# Tuning a minibinder against a GxxExxY protein

The target is a GxxExxY protein from Opitutae, possibly just one domain of it: MDEAEIEKLIYKVIGAAMTVHSKIGYGLREKTYERALVVELQHLGIQYSQQSSYPVIYRDVKVDEYIPDLEVEDAVIVDTKTIENIGDYELGQMLTYLRFTQKTTGLIINFKHPSLQWRKVTLTPS

The starting design is a 65-residue minibinder: QSEEEIKEMKEALKAARKIIDNGSGSPDFKLLRKIVFAHLDLMEDPNPENAKRLRKLVKKYEERQ

Computed backbone of the complex, before any changes:
Amino acid sequence: MDEAEIEKLIYKVIGAAMTVHSKIGYGLREKTYERALVVELQHLGIQYSQQSSYPVIYRDVKVDEYIPDLEVEDAVIVDTKTIENIGDYELGQMLTYLRFTQKTTGLIINFKHPSLQWRKVTLTPS
Amino acid sequence: QSEEEIKEMKEALKAARKIIDNGSGSPDFKLLRKIVFAHLDLMEDPNPENAKRLRKLVKKYEERQ
């Protein structure tokens, strides 16, 4: 998927998340928003995968697993959150995920507040 | 489609992208949501009418900032 197609996909996912947030409001559990976003993606005919597992290996030993909430069109890692703010921890975490999964683009979406928050994260320099 | 029209469409897309990328958590959620969908519409169906609609929404958003 080229850069222009990934960018369009990012805005489709943001639009889907805005629809979810508008329809069900804030204050629910994180998993509720994740599941609702998946339903909206299905409605829009957008391909997705949940629960892909990426092992973290150090000196030939598996020390952890990363399981993204959502991979969209095998191109974009999407994390759904219900946190106070998207901060440096979440951004650093996404960069690490992009390196492990060999994806270039991630999207963090925070449903906690009356207005939807998001951050697009790219691995490549602009 | 003229070179001028293509340039105007690209400028509208660029302005909307900047607004959306910087608009996380905006209290003007309704207008921002309209911009997101107008931006998608122009990307899906490039034409002068969609470009004009997006430009108007972008101008309205910028005036409220």
């Amino acid at each position: 998927m080229d850069e222009a197609e990934i960018e369009k996909l990012i805005y489709k996912v943001i639009g889907a998340a805005m629809t979810v947030h508008s329809k069900i409001g804030y204050g629910l559990r994180e998993k509720t928003y994740e599941r609702a976003l998946v339903v909206e993606l299905q409605h829009l005919g957008i391909q997705y995968s949940q629960q892909s597992s990426y092992p973290v290996i150090y000196r030939d030993v598996k020390v952890d697993e990363y399981i993204p909430d959502l991979e969209v069109e095998d191109a974009v890692i999407v994390d759904t959150k219900t946190i106070e703010n998207i901060g440096d921890y979440e951004l650093g975490q996404m960069l690490t995920y992009l390196r492990f999964t060999q994806k270039t683009t991630g999207l963090i979406i925070n449903f906690k507040h009356p207005s939807l928050q998001w951050r697009k994260v790219t691995l490549t320099p602009s | 489609q003229s070179e001028e029209e293509i340039k105007e469409m690209k400028e509208a897309l660029k302005a909307a992208r900047k607004i959306i990328d910087n608009g996380s958590g905006s209290p003007d959620f309704k207008l921002l949501r309209k911009i997101v969908f107008a931006h998608l519409d122009l990307m899906e169906d490039p034409n002068p009418e969609n470009a004009k609609r997006l430009r108007k929404l972008v101008k309205k958003y910028e005036e409220r900032q």

The site on the target combines a helical face, running from E7 to S22, with the loop residues S115 and L116 and the strand residues Q117 and W118. The binder meets it with its first two helices and the loop between them. All structures and binding effects here come from computation, and none has been measured in a lab.

Each trial edits the best design so far, called the template, and is compared with it. Edits always refer to binder residues.

## Trial 1: G23->M

G23, at the end of the binder's first helix, only grazes target W118. According to the prediction, the G23->M variant binds much worse than the template, so the edit is dropped.

The methionine finds no stable partner. Elsewhere, binder F29 picks up target S115, and binder E44 stops packing against target K8. Glycine can adopt backbone angles that other residues find costly, which may matter where the helix turns into the loop.

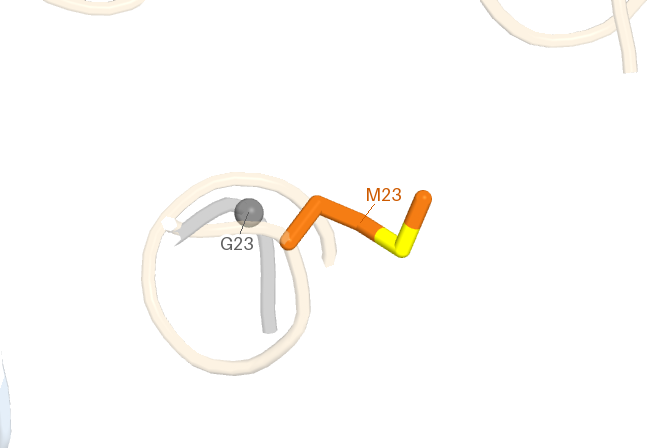
G23->M, with no target residue near enough to draw; in all close-ups the old side chain is gray, the new one orange and target residues blue. Here and below, any dashes link polar atoms that lie close in one sampled model; a bond that most other predictions lack is treated as absent in the text.

## Trial 2: I20->A and D21->N

In the first helix, I20 rests against target Y11 and W118 and makes a backbone hydrogen bond to W118, while D21 hydrogen-bonds to Y11. As far as predicted binding goes, the pair is highly detrimental, and the template stays.

The variant has no reliable docked position, so its contacts cannot be read. Alanine would remove hydrophobic bulk between two aromatic rings, and asparagine removes a charge, but this trial alone cannot separate the two.

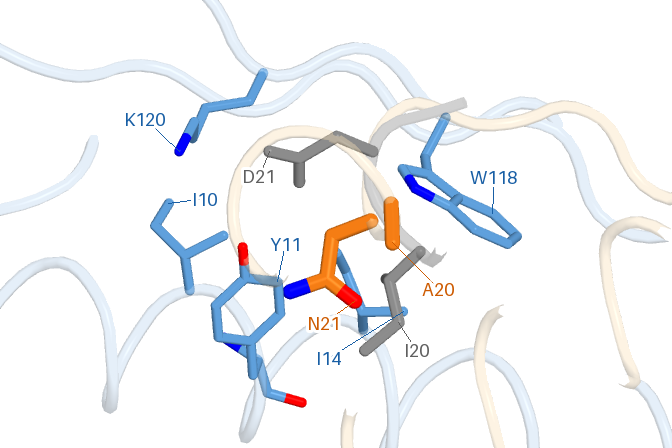
I20->A and D21->N, laid onto the template's pose beside target I10, Y11, I14, W118 and K120.

## Trial 3: D21->N

This time D21, the hydrogen-bond partner of target Y11, changes alone. Put simply, the binder is expected to stick about as tightly as before, and the edit is not adopted.

Asparagine keeps the bond to Y11, though binder S24 loses touch with target Q117. The charge at position 21 seems dispensable, which points to I20->A as the main problem in trial 2.

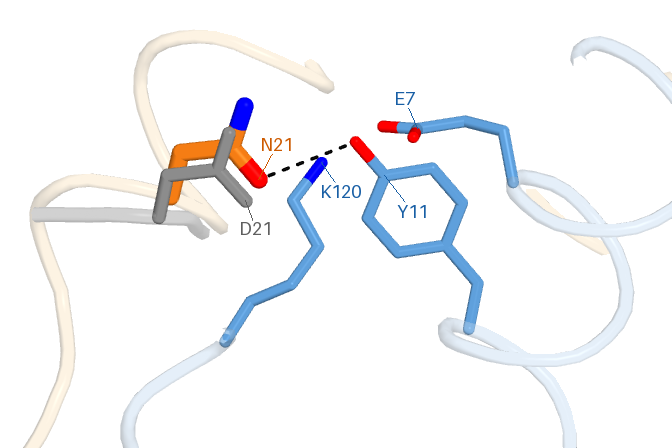
D21->N with target E7, Y11 and K120.

## Trial 4: F37->Y

F37, in the second helix, lies against target G15, where the lack of a side chain leaves room for a ring. The modelled interaction keeps roughly the strength of the template, which retains F37.

Tyrosine still covers G15 and adds hydrogen bonds to the G15 backbone and to target T19. These may only repay the cost of taking the polar groups out of water.

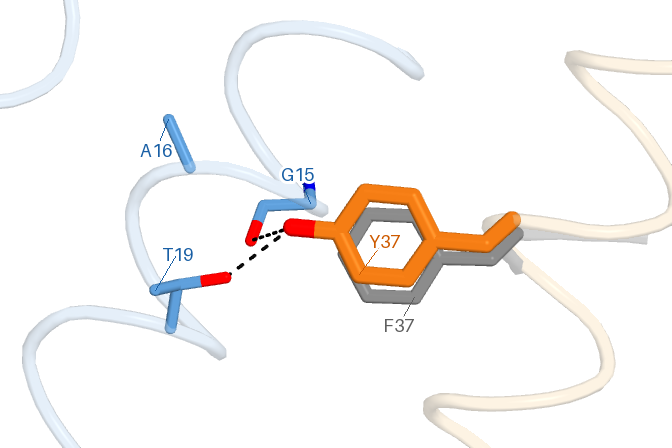
F37->Y with target G15, A16 and T19.

## Trial 5: L40->F

L40, also in the second helix, nestles against target Y11 and K12. With phenylalanine there, the prediction is a far poorer binder than the template, and leucine stays.

F40 reaches K12 but no longer Y11. Both side chains are hydrophobic, so shape is the likely issue: a flat, rigid ring may not fit where the branched leucine does.

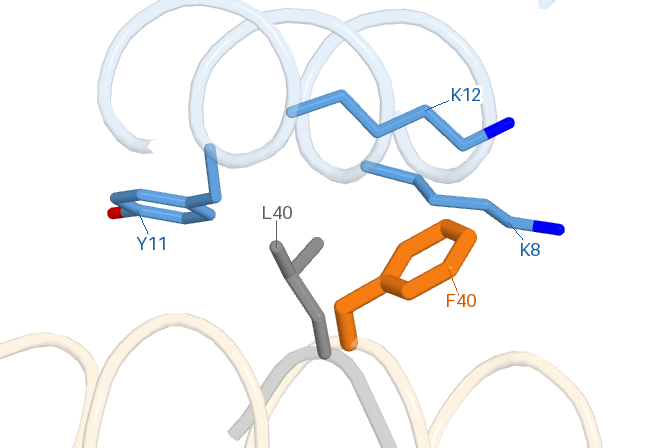
L40->F with target K8, Y11 and K12.

## Trial 6: G25->K

G25, in the binder's loop, makes a backbone-to-backbone hydrogen bond with target L116. The G25->K variant is predicted to bind worse than the template and is set aside.

That bond disappears, as does the one from binder S26 to target S115, and lysine makes no lasting contact. Binder F29 and V36 gain contacts with target S115 and I14, respectively, without making up the loss. The loop probably needs glycine's flexibility to line up its backbone.

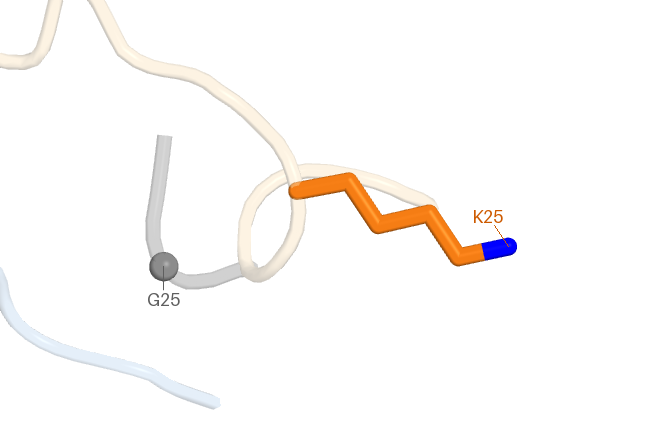
G25->K, with the old binder laid onto the new pose and no target residue near enough to draw.

## Trial 7: E44->Y

E44, late in the second helix, packs against target K8 and forms salt bridges with K8 and K12. For computed binding, E44->Y is detrimental, so the template is unchanged.

Tyrosine keeps the packing but cannot form either salt bridge, and binder S24 slips off target Q117. The two lysines appear to prefer a negative partner.

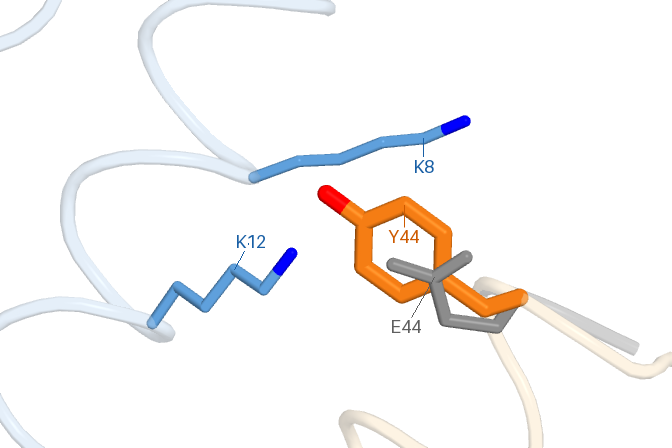
E44->Y with target K8 and K12.

## Trial 8: R17->K and E63->A

R17, in the first helix, touches target E7 and Y11 and forms a salt bridge with E7. E63, in the third helix, has no regular contact with the target. Together, the edits are predicted to make the binder stick more tightly, and this variant becomes the template.

K17 keeps the packing and salt bridge with E7, lets go of Y11 and sits near the like-charged target K120. A63 stays off the interface. These contacts do not explain the gain, and neither edit can be credited alone.

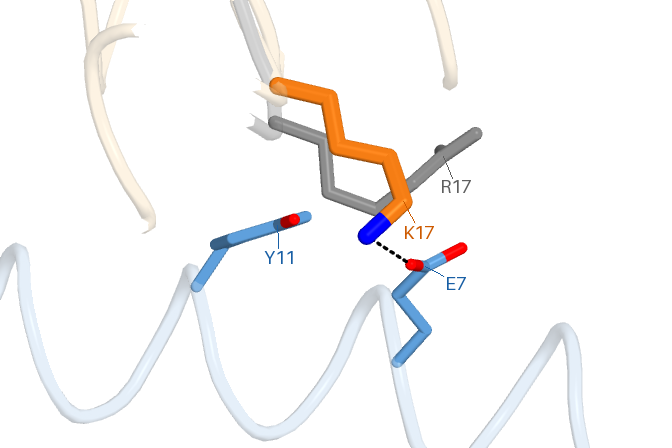
R17->K with target E7 and Y11.

## Trial 9: K14->A and F29->P

K14, in the first helix, makes no stable contact with the target. In the current template, F29, early in the second helix, touches target M18, H21, S115 and L116. The modelled interaction loses strength, and both edits are discarded.

A14 also stays clear of the target, while P29 only brushes M18 and S115. Losing a ring that spans the target's helix and loop is the likelier cause, although the edits are not tested separately.

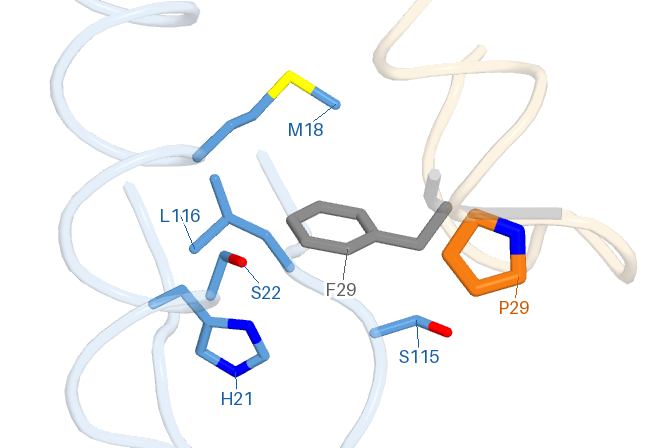
F29->P with target M18, H21, S22, S115 and L116.

## Trial 10: R33->F and L40->V

R33, in the second helix, lies on target M18 and, in this template, hydrogen-bonds to T19. L40 sits against target Y11 and K12. The computed result is a much poorer binder, so neither edit is kept.

F33 packs against M18 and T19 but cannot make the hydrogen bond, and V40 keeps both of leucine's partners. Binder M43 and E44 gain packing on target Y11 and K12, respectively, while binder F29 leaves target H21. The lost bond and the smaller residue at 40 could both contribute.

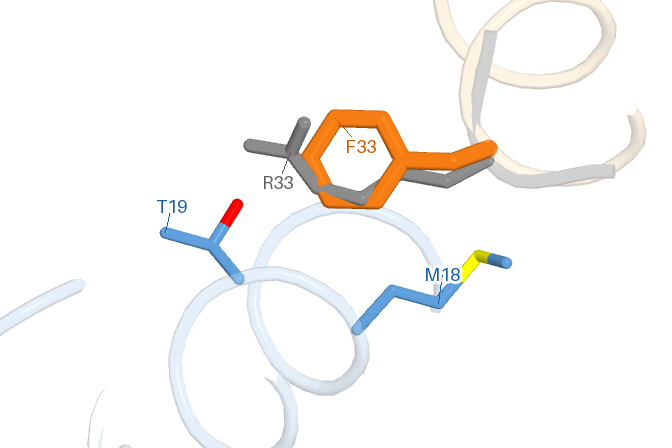
R33->F with target M18 and T19.

## Trial 11: L40->V

Here L40, the partner of target Y11 and K12, changes alone. According to the prediction, the variant binds worse than the template, which again keeps leucine.

Valine touches the same two residues, but it is shorter and less suited to a helix, so it may fill the space less well. The drop is smaller than in trial 10, suggesting that R33->F adds a cost there.

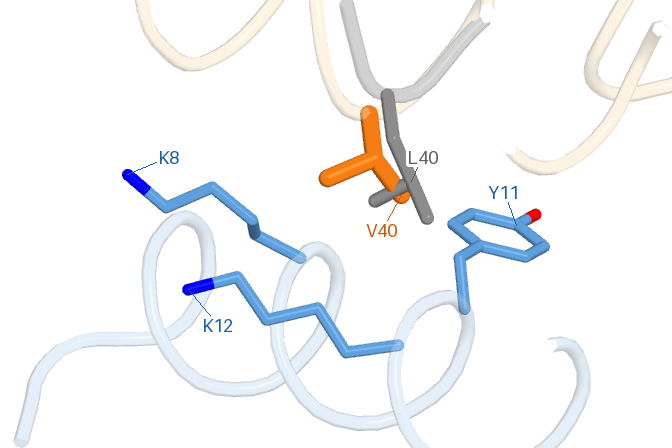
L40->V with target K8, Y11 and K12.

## Trial 12: M43->Q

M43, in the second helix, leans on target K8. As far as predicted binding goes, M43->Q is detrimental and is not carried forward.

Glutamine hardly reaches K8. Lysine has a long hydrocarbon stem beneath its charge, and methionine probably covers that better than a polar amide does.

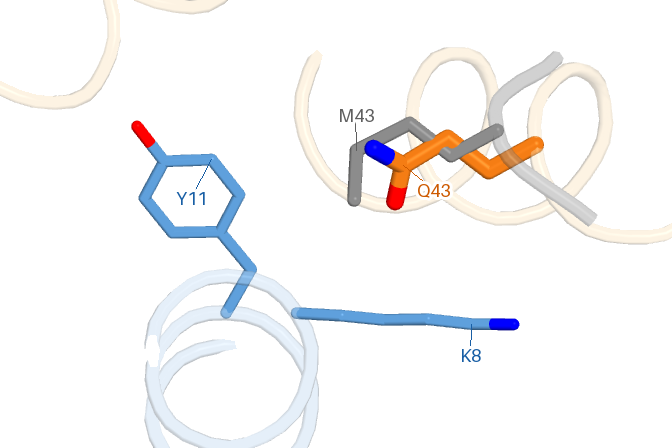
M43->Q with target K8 and Y11.

## Trial 13: G23->Q and F29->Y

G23 just grazes target W118, and F29 touches target M18, H21, S115 and L116. Put simply, the pair is expected to make the binder stick far less tightly, and the template stands.

Q23 packs against W118 and hydrogen-bonds to its backbone, and binder I20 gains a backbone bond to W118 too. Y29 bonds to the M18 backbone and packs against M18 and L116, but loses H21 and S115. Meanwhile, binder S24 loses its hold on W118, and G25 its bond to L116. The new bonds seem a poor trade for the loop's grip. That would fit trial 1, though F29->Y may share the blame.

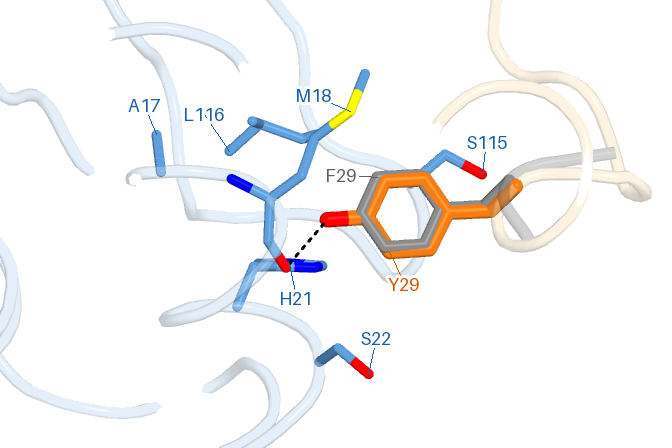
F29->Y with target A17, M18, H21, S22, S115 and L116.

## Trial 14: L40->R

L40, against target Y11 and K12, now becomes arginine. The modelled interaction is weaker than the template's, and the edit is dropped.

R40 leaves both partners and only skims target L44. Binder K17 gains target Y11, and binder R33 switches its hydrogen bond from target T19 to S22. Binder F29 and E44 lose packing on target H21 and K8, respectively. Nearby lysines may repel arginine, but the ring and the shorter branch also fall short, so leucine's fit is the likely common thread.

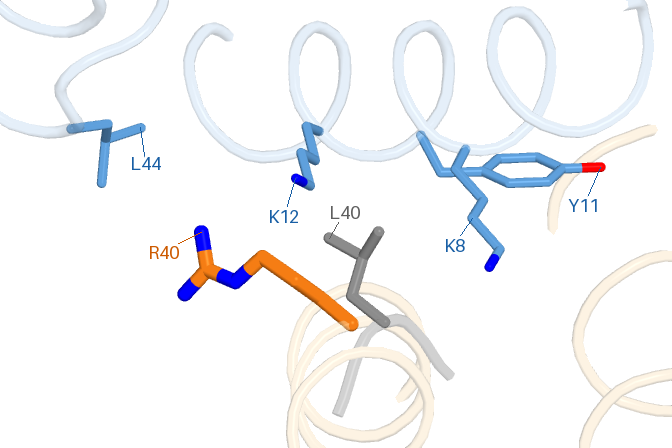
L40->R with target K8, Y11, K12 and L44.

## Trial 15: K17->E

K17 packs against target E7 and forms a salt bridge with it, while lying close to target K120. K17->E is predicted to give a poorer binder, so lysine stays.

Glutamate touches target Y11 but loses E7. Pairing with that negative charge apparently matters more than avoiding the positive K120.

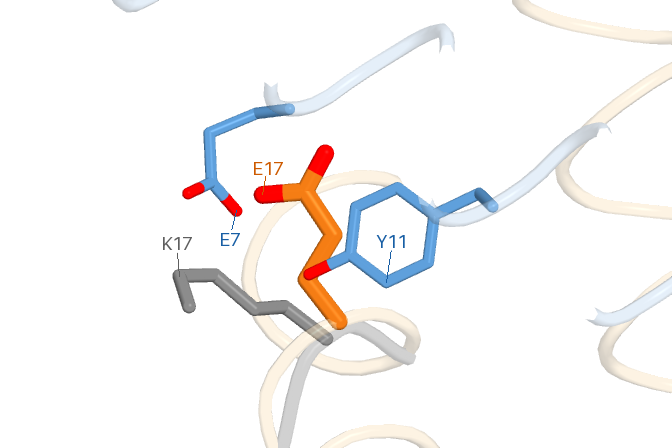
K17->E with target E7 and Y11.

## Trial 16: G25->D and E44->D

G25 bonds to the backbone of target L116, and E44 pairs with target K8 and K12. This variant is predicted to bind much worse than the template and is discarded.

No trustworthy pose emerges. Replacing G25 may distort the loop, as trial 6 suggests, and the shorter aspartate at 44 may struggle to reach the lysines. Either or both could be responsible.

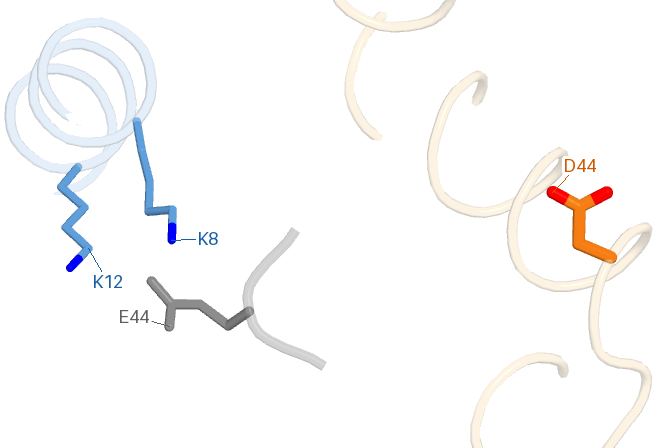
E44->D, laid onto the template's pose beside target K8 and K12.

## Trial 17: H39->T

H39, in the second helix, rests against target Y11. For computed binding, H39->T is beneficial, and the variant becomes the template.

Threonine makes no lasting contact with the target, but binder K17 now packs against Y11. Removing the histidine ring may let neighboring side chains settle better around that tyrosine.

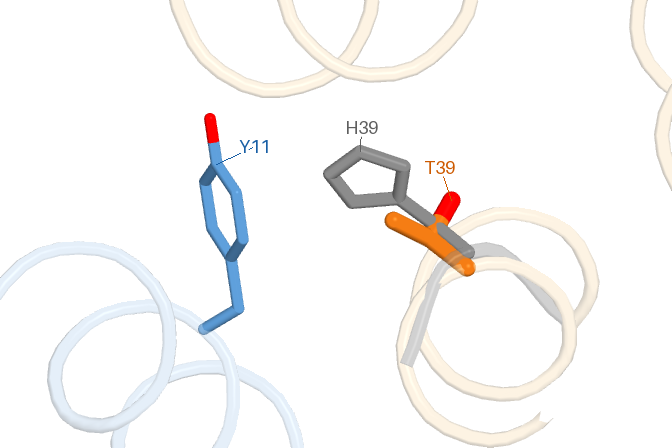
H39->T with target Y11.

## The best design

The best design carries R17->K, H39->T and E63->A. It is predicted to bind far better than the starting design, with a confidently modelled interface.

Its sequence is: QSEEEIKEMKEALKAAKKIIDNGSGSPDFKLLRKIVFATLDLMEDPNPENAKRLRKLVKKYEARQ

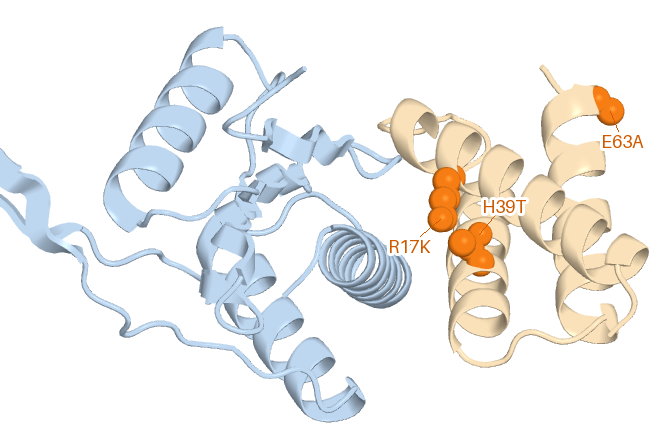
The final complex, with the target pale blue, the binder pale orange and side chains that differ from the start as orange spheres.

## What this target wants

The predictions favor a well-fitted hydrophobic center. Binder I20, L40 and M43 gather around target Y11, with leucine preferred at 40 and threonine over histidine at 39. Binder F29, L32, R33 and V36 cover target M18, although L32 and V36 go untested. An aromatic ring at 37, either phenylalanine or tyrosine, suits target G15.

Around that center, they favor a positive residue at 17 for target E7, glutamate at 44 for target K8 and K12, and hydrogen-bonding side chains at 21 and 33 for target Y11 and T19. Binder S24, G25 and S26 tie the loop to target W118, L116 and S115.

The changes they disfavor are replacing the glycines at 23 and 25, reshaping L40, making 43 polar, removing the complementary charges and, probably, shrinking I20 or F29. Extra hydrogen bonds alone promise little, especially when they come at the expense of the loop's backbone bonds.